# Shaping a Minibinder Against a DUF427 Protein

Our target was a DUF427 domain-containing protein from Tautonia, or possibly one domain of it. Its binding site combined strands bearing aromatic side chains with loops that mixed hydrophobic and charged residues.

Target sequence: MSNPHQITIEPVAGRVLVTYADKTIADSTRALALKEGAMATAYYLPREDVVMAAMDRGERSTHCPFKGDASYFRLSVGDRVIDDVAWSYEDPRAEVAAIKDHLSFDRDKVGAIVVQ

Starting minibinder, 92 residues: RKLRKSSEEIREEFEELSEEIEEIIEEPQEPGLRDIYSQAVYFVEKYMDYEEMEEYVEEKLRGKSYGKEAYRRKLLRAIKEFLELRIEELLQ

All structures and binding outcomes here were computed rather than measured.

Let's get our bearings. The binder's second helix made most of the initial contacts, running from Glu30, against target Trp87, to Glu45, against target Pro4. Each trial changed the running best, initially this starting design.

## Trial 1: E30K, R34K, V41A, L75F

Applied to the running best, E30K, R34K, V41A and L75F were predicted to be about binding-neutral, and were not kept. Binder residue 30 let go of target Trp87 and Asp106, while Lys34 found hydrogen bonds to target Thr62 and Tyr72. The binder's Ala41 still touched target His5, and its Phe75 settled against target Ala38 and Met39. Gains may have offset losses.

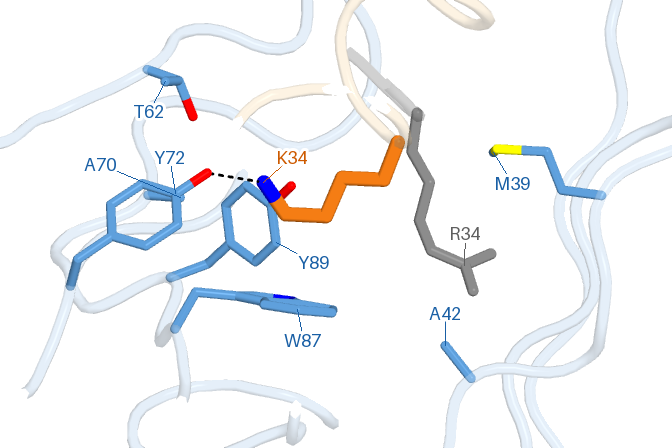
R34K, with the old side chain gray, the new one orange, and target residues including Met39, Thr62 and Tyr72 blue. Only one of the repeated predictions is pictured each time, with dashes for its possible hydrogen bonds; a bond that most other predictions lack is treated as absent in the text.

## Trial 2: E45V

After E45V, predicted affinity was about the same, so the running best stood. Valine still rested on target Pro4 but could not make glutamate's hydrogen bond to the target's His5 backbone, suggesting that bond was dispensable.

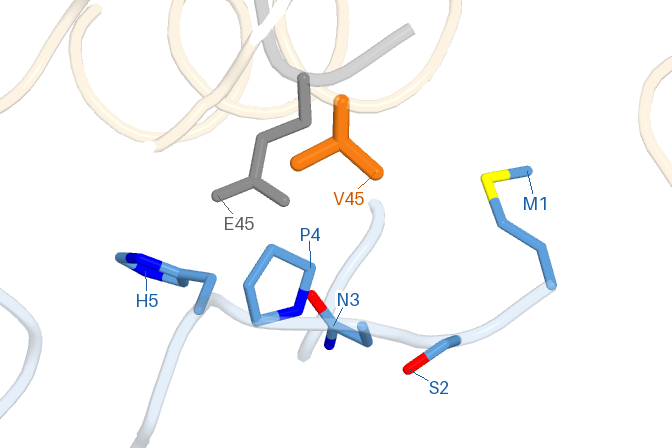
E45V beside target Asn3, Pro4 and His5.

## Trial 3: Q29D, R34H, S38M, Y42F

Looking at Q29D, R34H, S38M and Y42F, the computed verdict was unfavorable, and we left them behind. Previously, binder Arg34 and Ser38 had hydrogen-bonded to target Ala40 and Glu36, respectively. The altered binder could not be placed reliably, so contacts could not tell us which change hurt.

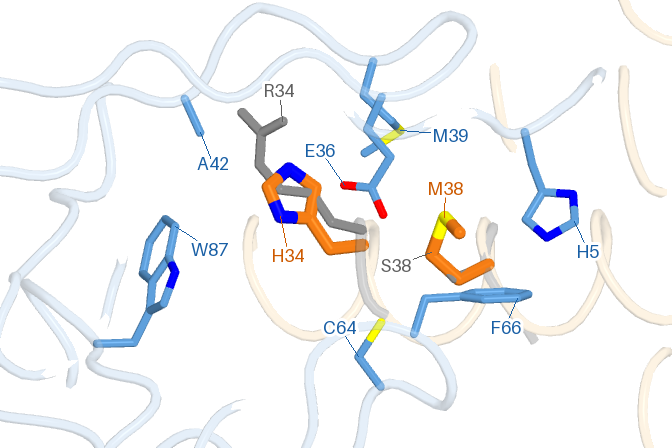
S38M and R34H with target Glu36, Met39, Phe66 and Trp87.

## Trial 4: P31G

Predicted binding after P31G was greatly improved, giving a new running best. Proline, early in helix 2, had leaned on target Tyr72 and Trp87; glycine hardly reached them. But notice its neighbor: binder Glu30 gained a salt bridge to target Arg107 and a hydrogen bond to that residue's backbone. Removing the rigid ring probably let this end of the helix seat better.

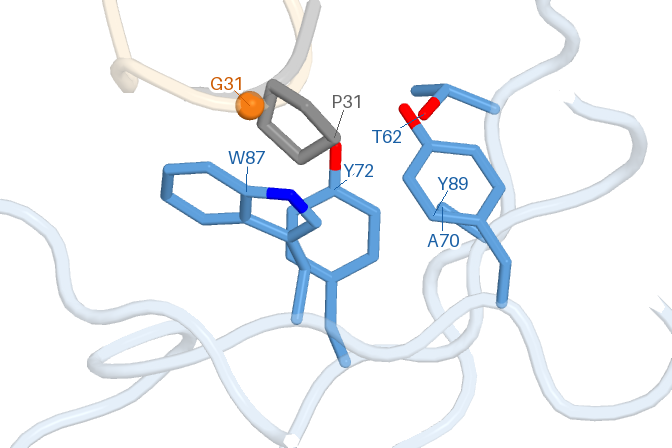
P31G near target Thr62, Tyr72 and Trp87.

## Trial 5: E69R

Applied to the running best, E69R was roughly binding-neutral in the prediction and was set aside. In helix 4, arginine replaced a like-charge encounter with target Asp108 by a salt bridge. Why no gain? Perhaps water screened these charges; the contacts alone did not explain it.

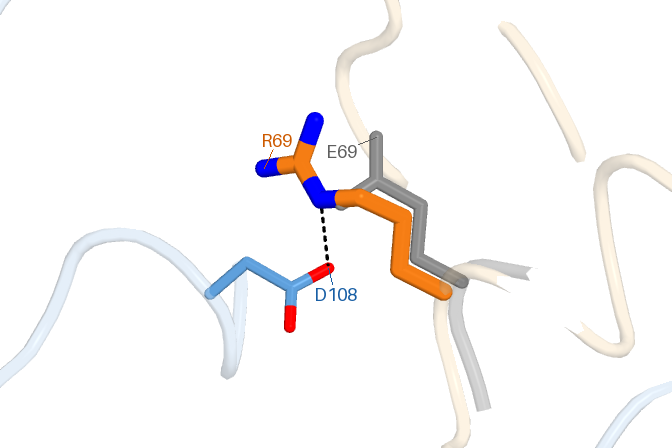
E69R beside target Asp108.

## Trial 6: D35E

After D35E, modelled affinity was far lower, and aspartate stayed. It had hydrogen-bonded to target Thr62 and Tyr89 while nestling against target His63 and Cys64. Glutamate formed a salt bridge with target Arg60 but lost both hydrogen bonds. With the charge unchanged, one extra carbon apparently carried the carboxylate past its partners.

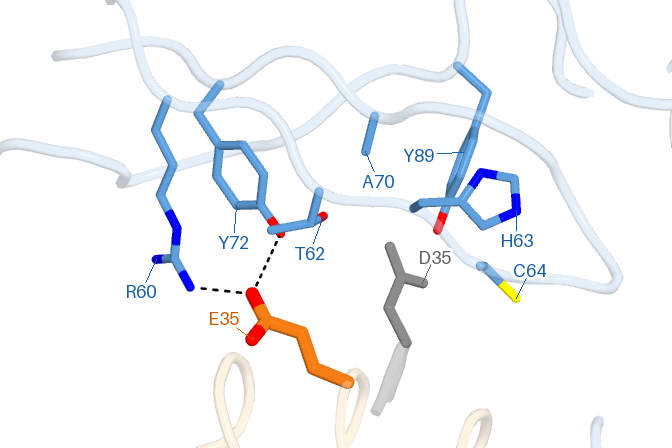
D35E among target Arg60, Thr62, His63 and Tyr89.

## Trial 7: Y50E

For Y50E, the predicted binding verdict was unfavorable, so tyrosine remained. Its ring, on helix 3, had rested against target Pro4, whereas glutamate only grazed target Asn3. Binder Tyr37 also lost packing with target His5 and Ala38. An aromatic face likely suited the nonpolar proline better than a charge did.

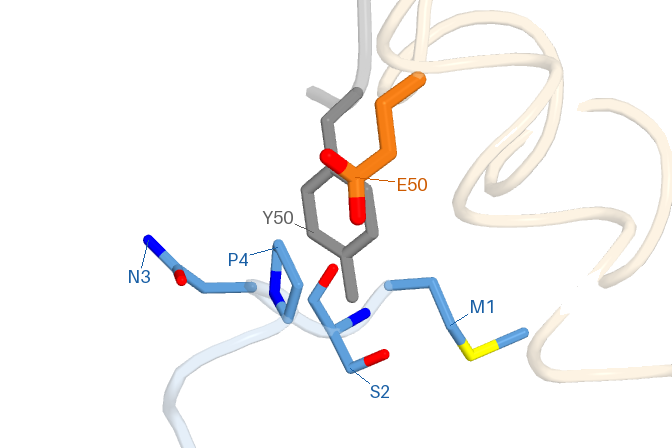
Y50E near target Asn3 and Pro4.

## Trial 8: S38G

Binding after S38G was predicted to improve, and the change was carried forward. Serine, in helix 2, had hydrogen-bonded to target Glu36 and touched target Phe66; glycine merely brushed the target's Cys64, Pro65 and Phe66. No new contact explained the gain, though extra room may have helped.

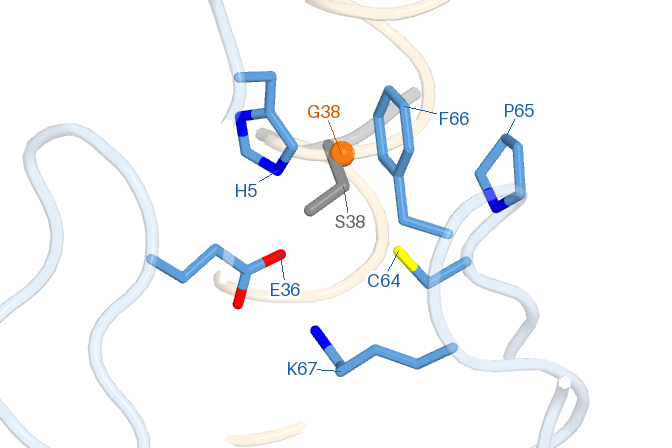
S38G with target Glu36, Cys64, Pro65 and Phe66.

## Trial 9: D35R, E45N, E69P, L75M

Applied together, D35R, E45N, E69P and L75M strongly disfavored predicted binding and were discarded. No trustworthy arrangement of the complex emerged. Binder Asp35 had by now paired with target Lys67, making its charge reversal a suspect, but proline could also have disrupted helix 4.

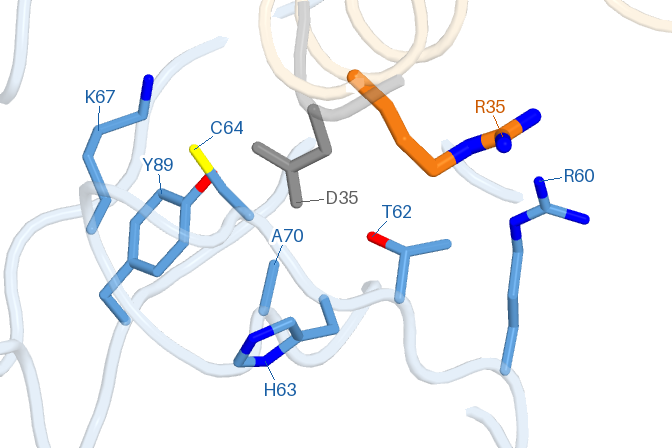
D35R among target Arg60, Thr62, Lys67 and Tyr89.

## Trial 10: G31K

After G31K, computed affinity was far lower, so glycine stayed. Its backbone had been hydrogen-bonding to target Tyr72. Lysine bonded to target Thr62 and Tyr72, yet binder Glu30 lost its contact with target Trp87 and its backbone bond to target Asp106. The long side chain seemingly gained contacts at its neighbor's expense.

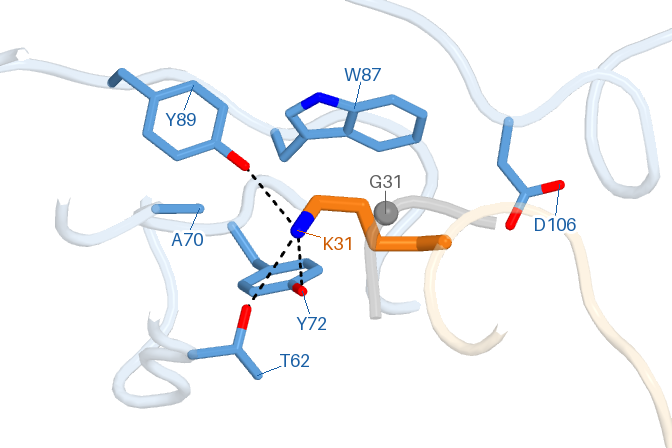
G31K with target Thr62, Tyr72, Trp87 and Asp106.

## Trial 11: R34S

Looking at R34S, the modelled verdict was unfavorable, and we kept arginine. It had stretched across target Met39, Ala42 and Trp87 and bonded to the target's Ala40 backbone. Serine instead hydrogen-bonded to target Glu36 and Lys67, which probably could not replace that broad packing.

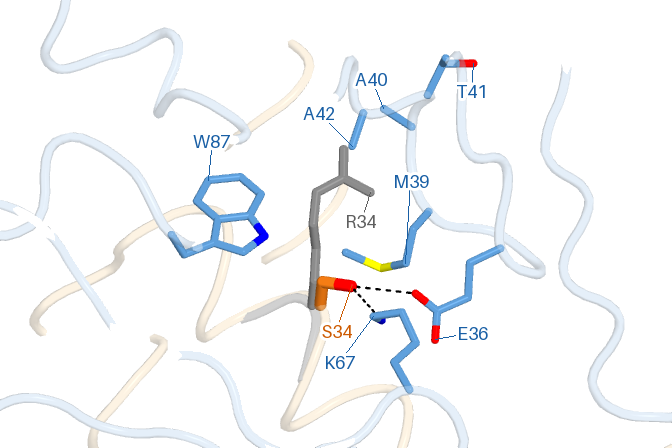
R34S among target Glu36, Met39, Ala40, Lys67 and Trp87.

## Trial 12: E12R, Q29G, G31L, Y42D

Predicted binding after E12R, Q29G, G31L and Y42D was reduced, and none was retained. Binder position 12 lay off the interface, Gly29 gave up target Arg60, and binder Asp42 still met target Pro65 and Phe66. The binder's Leu31 traded a backbone bond to target Tyr72 for packing. Bulk there was a plausible cause, though not an isolated one.

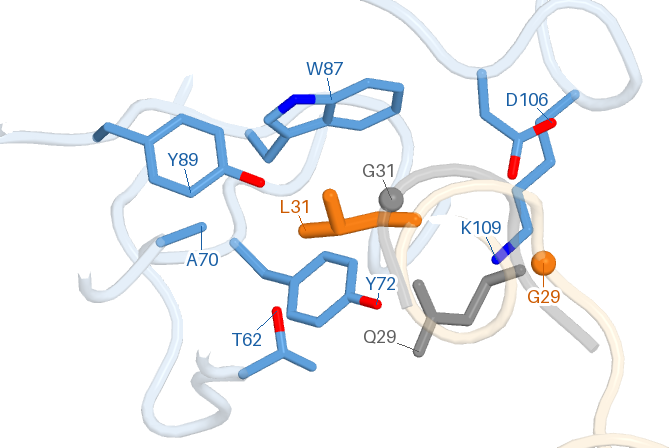
G31L and Q29G with target Tyr72, Trp87, Asp106 and Lys109.

## Trial 13: E30N

Applied to the running best, E30N was predicted to disfavor binding heavily and was dropped. Glutamate had engaged target Trp87, Asp106 and Arg107; the shorter, uncharged asparagine held nothing consistently. Binder Gly32 and Arg34 lost hydrogen bonds too. Recall that trial 1 tolerated losing this glutamate, perhaps because it had not yet engaged target Arg107, or because other changes compensated.

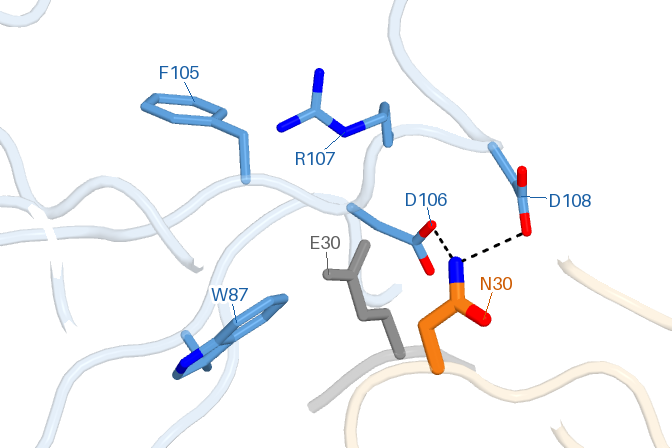
E30N beside target Trp87, Asp106 and Arg107.

## Trial 14: S7K

After S7K, expected affinity was essentially the same, and the change was not adopted. Neither side chain at this helix 1 position made lasting contact with the target.

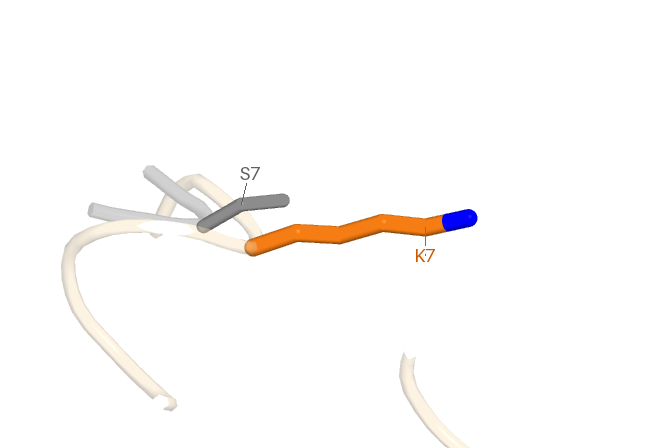
S7K, with no target residue close enough to draw.

## Trial 15: G31P

For G31P, the computed verdict was strongly unfavorable, leaving glycine in place. Proline returned to target Tyr72 and Trp87, but the backbone bonds from binder residue 31 to target Tyr72 and from binder Glu30 to target Asp106 vanished. Backbone access again appeared to matter more than side-chain packing.

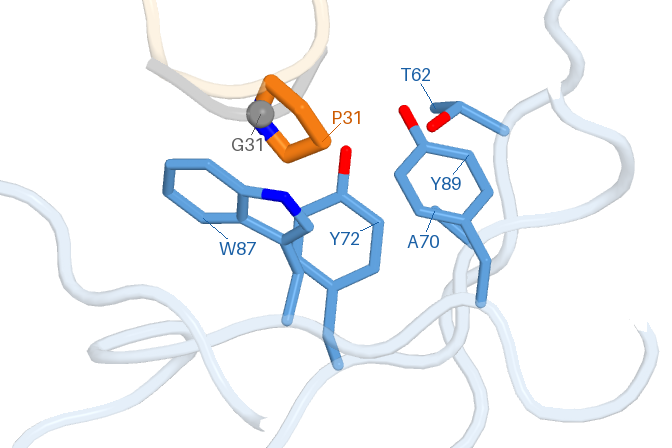
G31P near target Tyr72 and Trp87.

## Trial 16: Q29G, G32A, L33A, E45V

Predicted binding after Q29G, G32A, L33A and E45V was improved, and all four entered the running best. On the binder, Gly29 released target Arg60, Ala32 preserved a backbone bond to target Tyr72, and Ala33, like leucine, only skimmed target Met39. Binder Val45 exchanged a bond to target His5 for packing against target Pro4.

Farther away, binder Tyr50, Glu69 and Tyr71 gained hydrogen bonds to target His5, Asp108 and Ala38, respectively. Alanine in place of glycine may have steadied the helix, but we could not credit any single change.

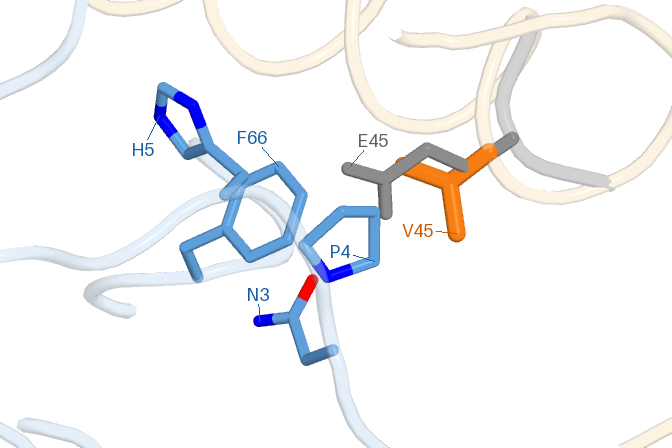
E45V with target Pro4, His5 and Phe66.

## Trial 17: L75F

Applied alone, L75F disfavored modelled binding, so leucine remained. Both side chains touched target Ala38 and Met39, but with phenylalanine, binder Tyr71 lost its bond to target Ala38 and binder Arg72 its packing against target Met39. The ring may have nudged helix 4, costing contacts that the starting design in trial 1 had lacked.

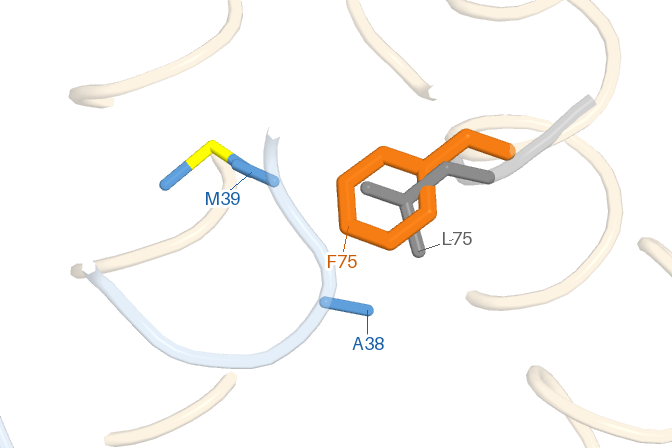
L75F beside target Ala38 and Met39.

## What this target wants

The best design combined P31G and S38G with Q29G, G32A, L33A and E45V. It was predicted to bind far better than the start, with a confidently modelled interface.

Final sequence: RKLRKSSEEIREEFEELSEEIEEIIEEPGEGAARDIYGQAVYFVVKYMDYEEMEEYVEEKLRGKSYGKEAYRRKLLRAIKEFLELRIEELLQ

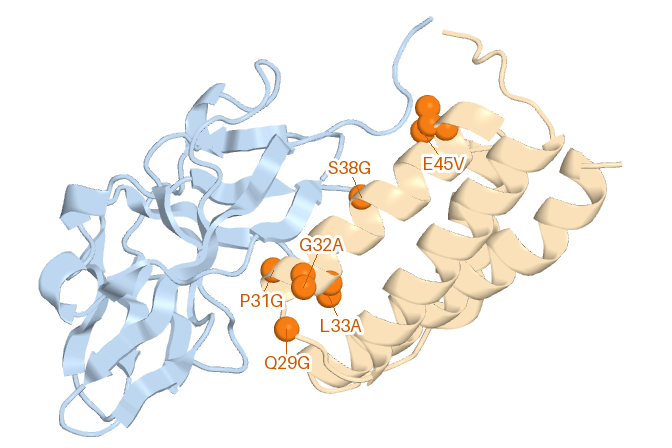
The final complex, with the target pale blue, the binder pale orange, and side chains differing from the start as orange spheres.

So what should we take home? The predictions favored three anchors on binder helix 2: glutamate at 30 to engage target Arg107, a long arginine at 34 across target Met39 and Trp87, and a short aspartate at 35 for target Thr62 and Tyr89. They favored glycine at binder positions 31 and 38, especially 31, where the backbone met target Tyr72. In support, they preferred binder Tyr50 against target Pro4 and binder Leu75 against target Ala38 and Met39.

On the binder, they argued against proline or bulk at 31, shortening 30 or 34, lengthening 35, an acid at 50, and phenylalanine at 75 in the refined interface. Above all, they favored leaving room for the anchors to reach their partners.